The target was the response regulator receiver domain-containing protein from Rhodoblastus.

Target sequence: MSAICIIDDDCLIRLGIEMVLEDAGFRVRTFSSAAEFLQTGDFSDIDCILTDVEMPGGVTGLDLLAEMGGAAPACPIVVMTGKGEGSFRRAALALGARGYLEKPVPAPRLVAAVSDALRPAAPILAAE

Starting minibinder sequence: SSPLDQKLFLFMKHMKSYIEENAALWADLRENDPEYKELEKLTSKELSDIFIDEVSKLTREELIAKLKDPDFVYKYALIFDVWWQKNFLN

In silico complex, binder last:
């Protein structure tokens, strides 16, 4: 059972995503901010992070991508935003995001994005 | 998670289950119900503030009792469903 970490400052959106992902068979851990995520917990058992981009508290989802992707990419990161501007998408993908979602996100697309992010990224090595 | 988060999760799971078990009714309400249409004029935050405020006032045991009251369930299922449609099906 894959473990998904959800980071979103909106309590009800966070709980709604938790409900959607649990119904799809995932185990879920939640945080209300990227700062809280970075400062607490053991993340060794997390298989994917789903994070909002714009959060109060000075640390954005893009900051989290830069922190996690540059040092040691432990797991795939999917980002969400309420803004559909290409600059957020381009920046997220440049930082190594494995998916980008614009809110509101239909529940099936949420599940699909997490599922896709969990797939191995290097099929060429396996396809010899 | 906080005691409030746990109550909200219980509330939200109950409402989602109730709506899914009554899918034909809720499809008709979304299309035809004047109260549903009035609620659609509110923002996502205005809607969530209504049910967060109500749930925050109740102990867990009081919430469980309220979830057995058909009038409570129907009222807050309308508010919850409009909120859910705005955030997860739109």
């Amino acid at each position: 059972m894959s473990a998904i970490c959800i980071i979103d400052d909106d309590c009800l959106i966070r709980l709604g995503i938790e409900m959607v992902l649990e119904d799809a068979g995932f185990r879920v851990r939640t945080f209300s901010s990227a700062a809280e995520f970075l400062q607490t917990g053991d993340f060794s058992d997390i298989d994917c992070i789903l994070t909002d981009v714009e959060m109060p508290g000075g640390v954005t989802g893009l900051d989290l991508l830069a922190e996690m992707g540059g040092a040691a990419p432990a797991c795939p990161i999917v980002v969400m935003t309420g803004k559909g501007e290409g600059s957020f998408r381009r920046a997220a993908l440049a930082l190594g995001a494995r998916g980008y979602l614009e809110k509101p996100v239909p529940a099936p697309r949420l599940v699909a994005a997490v599922s896709d992010a969990l797939r191995p990224a290097a099929p060429i090595l396996a396809a010899e | 998670s906080s005691p409030l988060d746990q109550k909200l999760f219980l509330f939200m799971k109950h409402m989602k289950s109730y709506i899914e078990e009554n899918a034909a009714l809720w499809a008709d309400l979304r299309e035809n119900d004047p109260e549903y249409k009035e609620l659609e004029k509110l923002t996502s935050k205005e809607l969530s503030d209504i049910f967060i405020d109500e749930v925050s006032k109740l102990t867990r045991e009081e919430l469980i009792a309220k979830l057995k009251d058909p009038d409570f369930v129907y009222k807050y299922a309308l508010i919850f469903d409009v909120w859910w449609q705005k955030n997860f099906l739109n």

All structures were predicted, and all outcomes came from comparing modelled interfaces rather than from measurement.

## Design 1

Binder edits Lys16 to Gln and Leu89 to Val together scored far above the starting sequence. Gln16 kept the contact with target Met19 and added a hydrogen bond to target Asp23, which also gained a salt bridge with binder Lys13. Val89 grazed target Pro106, whereas leucine had no stable partner. Both edits were carried forward, forming the parent sequence.

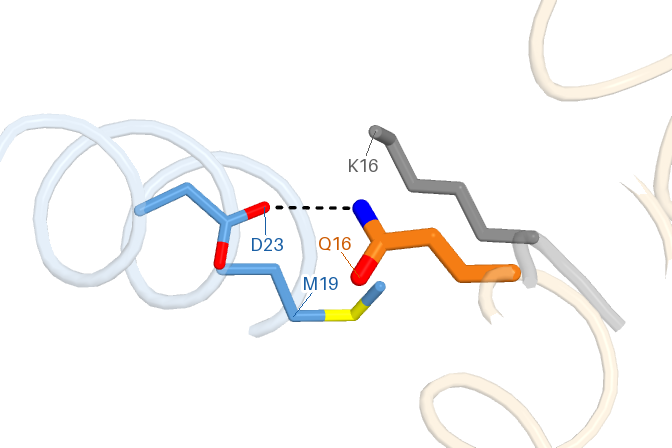
Binder Lys16 to Gln beside target Met19 and Asp23, with the old side chain gray, the new one orange and target residues blue. Each close-up shows one of several predicted models, with close polar atoms joined by dashes; the discussion ignores those that don't recur across predictions.

## Design 2

With Asp5 to Asn and Phe88 to Trp, the binder scored far below the parent sequence. Neutral Asn5 lost the salt bridge to target Arg14. Trp88 still lay against target Ile13, Gly16 and Ile17 but no longer met Leu110. The lost charge, the bulkier ring or both may have been responsible.

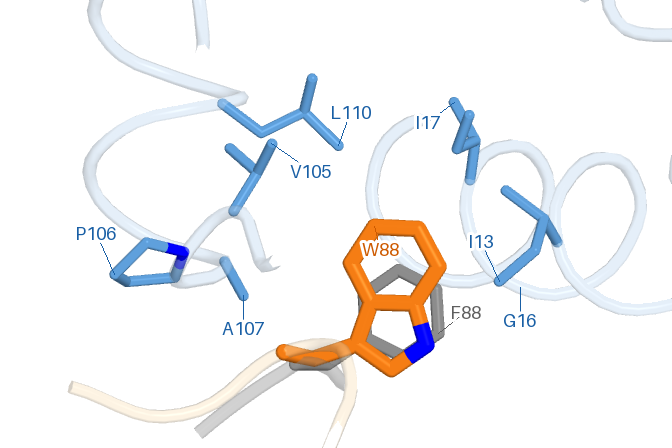
Binder Phe88 to Trp near target Ile13, Gly16, Ile17 and Leu110.

## Design 3

Binder Ile52 to Val scored level with the parent sequence and was not kept. Both side chains rested on target Leu12, suggesting that a slightly smaller hydrophobic residue sufficed.

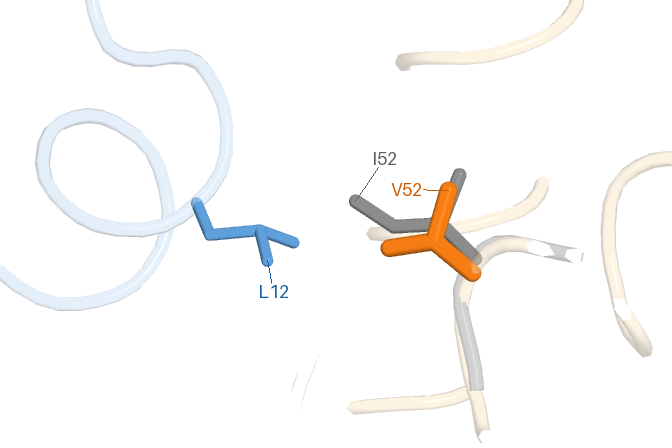
Binder Ile52 to Val beside target Leu12.

## Design 4

Pairing Phe9 to Met with Asn87 to Glu left the binder's score about unchanged, and neither edit was retained. Flexible, hydrophobic Met9 covered target Leu15, Glu18 and Met19 as the ring had, and Glu87 preserved the contact with target Ile13. Target Asp23 lost its bonds to binder Lys13 and Gln16, with Lys13 turning to target Glu22.

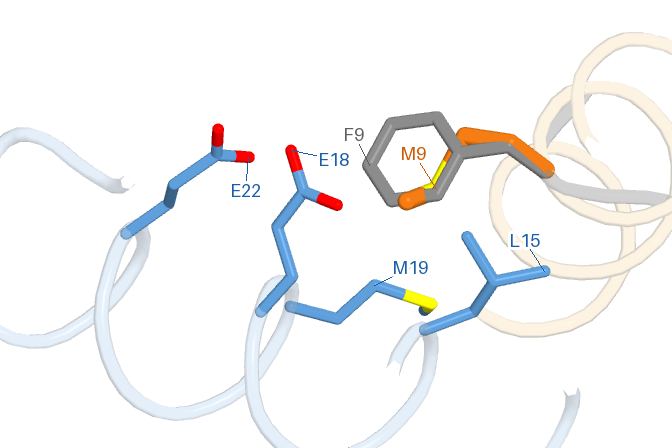
Binder Phe9 to Met with target Leu15, Glu18, Met19 and Glu22.

## Design 5

The binder carrying Asp5 to Phe and Trp83 to Leu scored far below the parent sequence. Position 5 exchanged its salt bridge with target Arg14 for nonpolar contact with target Leu15. Leu83 kept the contact with target Leu12 and also reached Ile13. The added packing apparently did not offset the loss of the charge, the large ring or both.

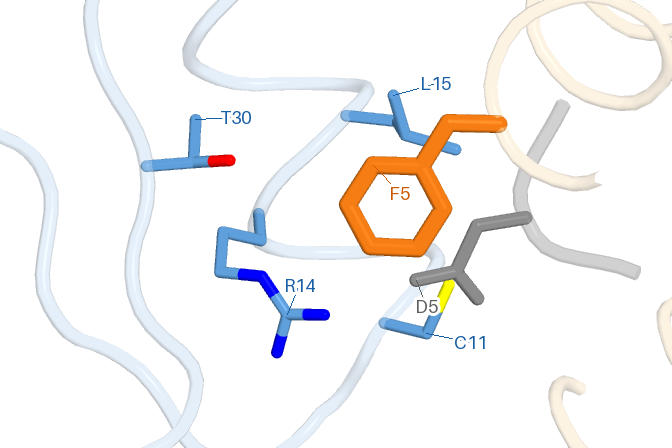
Binder Asp5 to Phe near target Cys11, Arg14 and Leu15.

## Design 6

Binder Phe9 to Ile scored below the parent sequence. Isoleucine held on to target Leu15 but lost Glu18 and Met19, so this short, branched side chain probably lacked methionine's reach. The bonds from binder Lys13 and Gln16 to target Asp23 also disappeared.

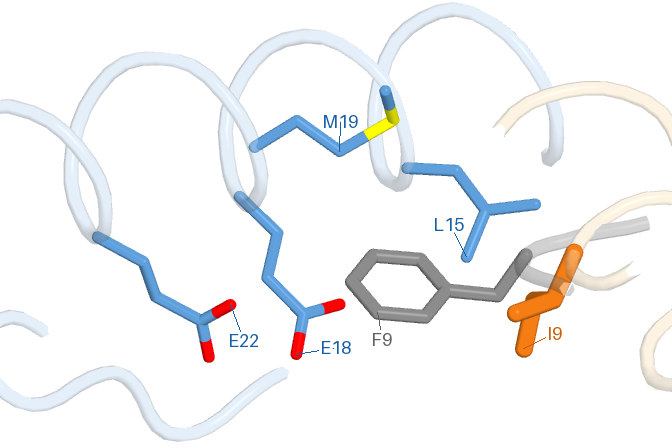
Binder Phe9 to Ile with target Leu15, Glu18 and Met19.

## Design 7

Changing binder Phe51 to Met gave a design that scored above the parent sequence. Both residues contacted target Leu12, while neighboring binder Ile52 gained contact with target Cys11. A flexible chain may have let this helix settle better against the target. Met51 joined Gln16 and Val89 in the parent sequence.

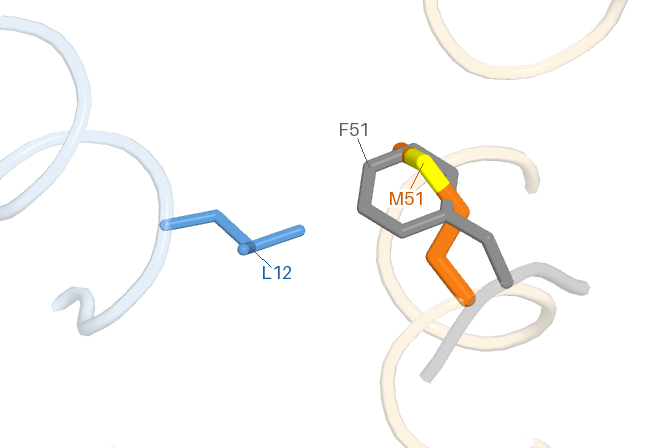
Binder Phe51 to Met beside target Leu12.

## Design 8

With Trp83 to Val, the binder scored below the parent sequence. Tryptophan had spanned target Leu12 and Ile13, whereas valine reached only Leu12. Binder Leu8 also lost target Leu12, and binder Phe88 lost target Val20, suggesting that bulk at position 83 supported the surrounding packing.

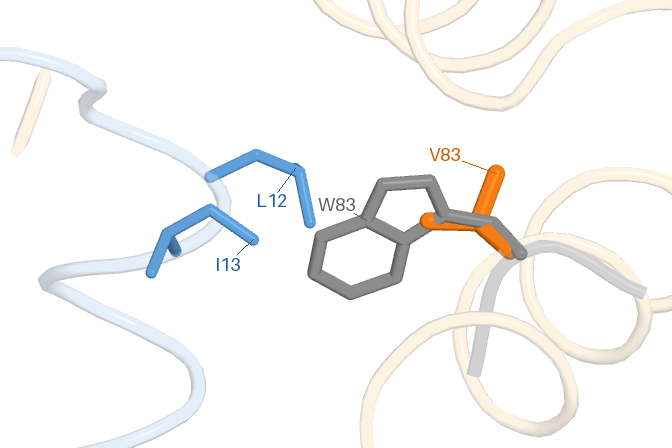
Binder Trp83 to Val beside target Leu12 and Ile13.

## Design 9

Binder edits Phe9 to Lys and Ser48 to Ala scored on a par with the parent sequence and were not kept. Lys9 gave up target Leu15 and Met19 but formed salt bridges with Glu18 and Glu22, so charge pairing plausibly compensated for lost hydrophobic contact. Ala48 only brushed target Leu12, against which serine had packed.

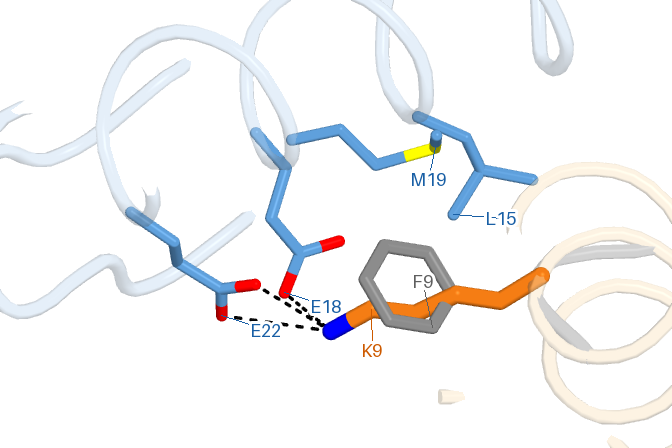
Binder Phe9 to Lys with target Leu15, Glu18, Met19 and Glu22.

## Design 10

Combining Ser48 to Val with Asn90 to Ala put the binder's score below that of the parent sequence. Position 48 still met target Leu12, and position 90 still only skimmed target Pro106. Binder Ile52 lost target Cys11, perhaps because the branched valine crowded that part of the interface.

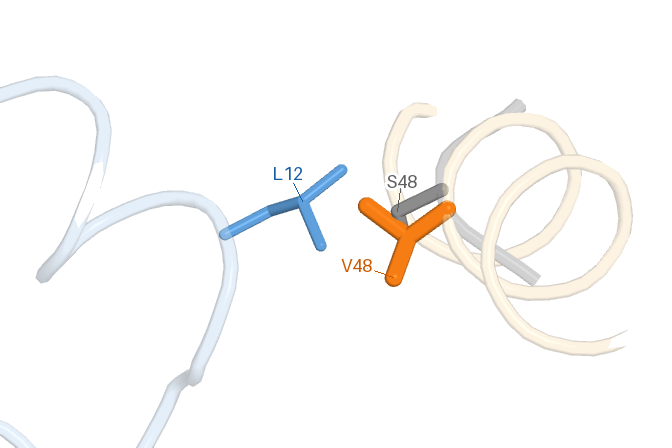
Binder Ser48 to Val beside target Leu12.

## Design 11

Reverting binder Gln16 to Lys scored about the same as the parent sequence, which kept glutamine. Lys16 stayed against target Met19 and took over from binder Lys13 in the salt bridge to target Asp23. Either residue therefore served in this background. This hinted that Val89 had contributed to the gain in design 1, although its marginal contact did not explain how.

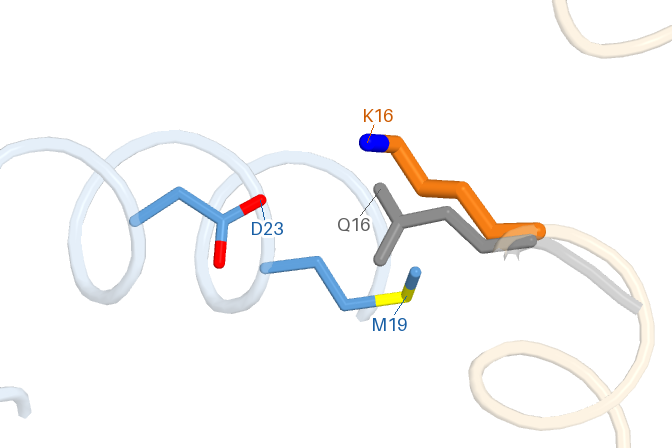
Binder Gln16 to Lys beside target Met19 and Asp23.

## Design 12

The binder with Trp84 to Tyr and Phe88 to Tyr scored far below the parent sequence. Trp84 had covered target Gly16, Met19 and Val20, but Tyr84 made only glancing contact with Val20 and Ala107. Tyr88 kept its packing, reached target Leu110 and hydrogen-bonded to the target backbone at Ile13 and Ile17. Binder Glu20 also came near the like-charged target Asp23.

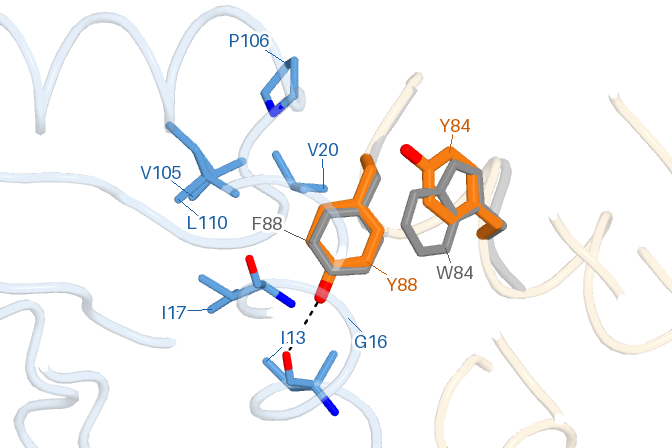
Binder Trp84 to Tyr and Phe88 to Tyr near target Ile13, Gly16, Ile17 and Val20.

## Design 13

Alone, binder Asn90 to Ala scored level with the parent sequence and was not adopted. The terminal residue hardly engaged target Pro106 in either form. This pointed to Ser48 to Val as the likely cause of the drop in design 10.

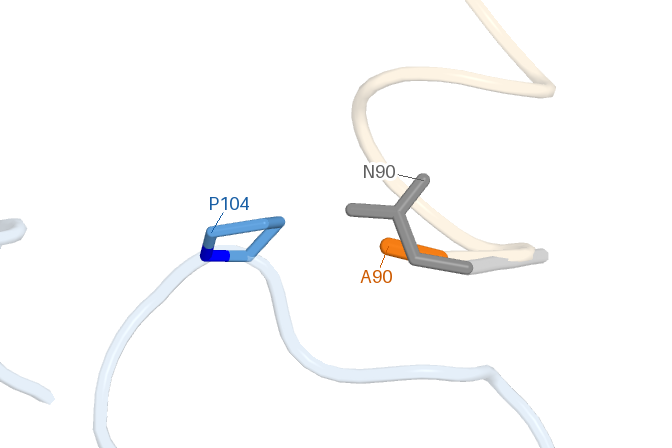
Binder Asn90 to Ala with target Pro104.

## Design 14

Binder Phe88 to Tyr by itself scored below the parent sequence. The ring remained on target Gly16, Ile17 and Val20, adding contact with Leu110 and a hydrogen bond to the Ile13 backbone. That bond may not have repaid the cost of placing a hydroxyl in a nonpolar site, and binder Glu20 again approached target Asp23. The larger drop in design 12 implied a further penalty for replacing binder Trp84.

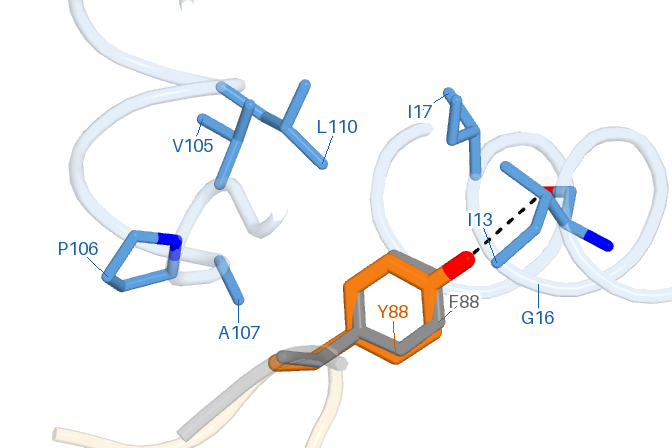
Binder Phe88 to Tyr near target Ile13, Gly16, Ile17 and Leu110.

## Design 15

Together, binder Phe80 to Ile and Phe88 to Met scored far below the parent sequence. Position 80 lost its faint contact with target Met19. Met88 retained target Gly16 and Ile17 and the backbone hydrogen bond to Ala107, but lost Val20. A flat ring may have fitted better over the glycine, although the edits were not tested separately.

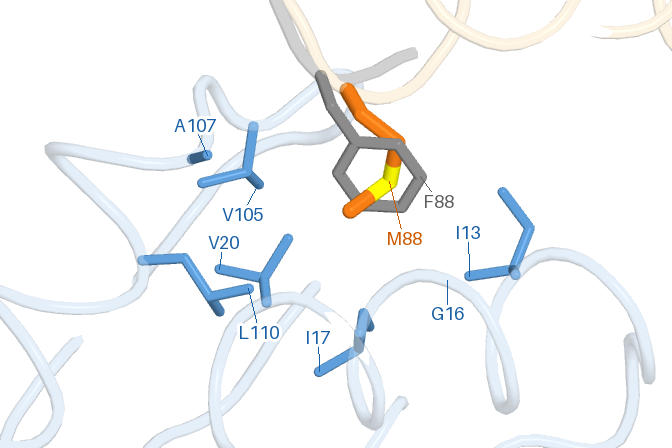
Binder Phe88 to Met near target Gly16, Ile17, Val20 and Ala107.

## Design 16

With Asp5 to Trp and Asn87 to Asp, the binder scored far below the parent sequence. Trp5 spread over target Cys11, Arg14 and Leu15 but could not form the salt bridge, while Asp87 still contacted target Ile13. Binder Ile52 lost target Cys11, and binder Phe88 lost target Val20. The missing charge pair was again a plausible but unisolated cause.

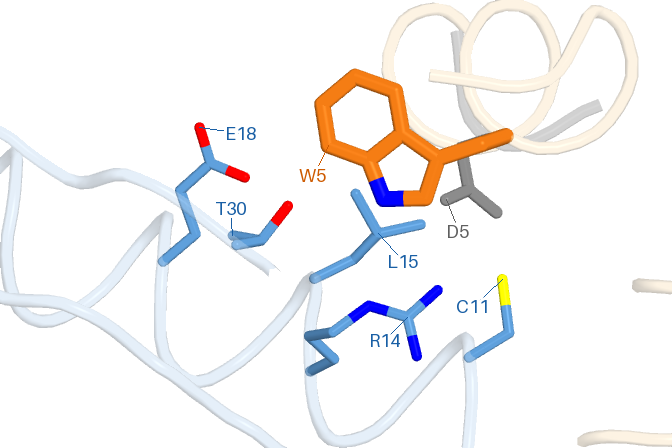
Binder Asp5 to Trp near target Cys11, Arg14 and Leu15.

## What the predictions favored

The best design was design 7, which carried Lys16 to Gln, Phe51 to Met and Leu89 to Val. It scored far above the starting sequence, and its interface was predicted with confidence.

Final sequence: SSPLDQKLFLFMKHMQSYIEENAALWADLRENDPEYKELEKLTSKELSDIMIDEVSKLTREELIAKLKDPDFVYKYALIFDVWWQKNFVN

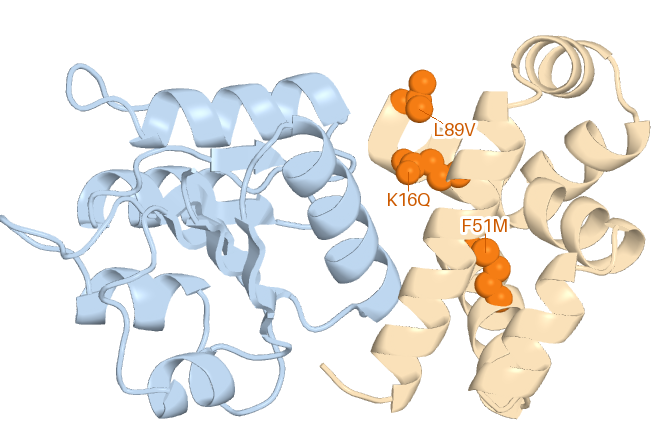
The final complex, with the target pale blue, the binder pale orange and side chains that differ from the start as orange spheres.

The predictions favored hydrophobic cover along the target helix from Cys11 to Asp23, with polar partners near each end. Binder Trp83, Trp84 and Phe88 supplied large aromatic rings over target Leu12, Ile13, Gly16, Ile17 and Val20. Around target Leu12, methionine was preferred to phenylalanine at binder position 51, isoleucine or valine served at 52, and a small residue suited 48. Binder Leu8 and Met12 added packing but were never varied.

Aspartate appeared preferable at binder position 5, opposite target Arg14: every design replacing it scored far below its parent, though always with a second edit. Binder position 9 accepted side chains long enough to reach target Glu18, and position 16 accepted glutamine or lysine near target Asp23. The predictions argued against smaller residues at binder positions 83 and 84, isoleucine at 9, valine at 48 and tyrosine at 88, with tryptophan and methionine at 88 also suspect from paired edits.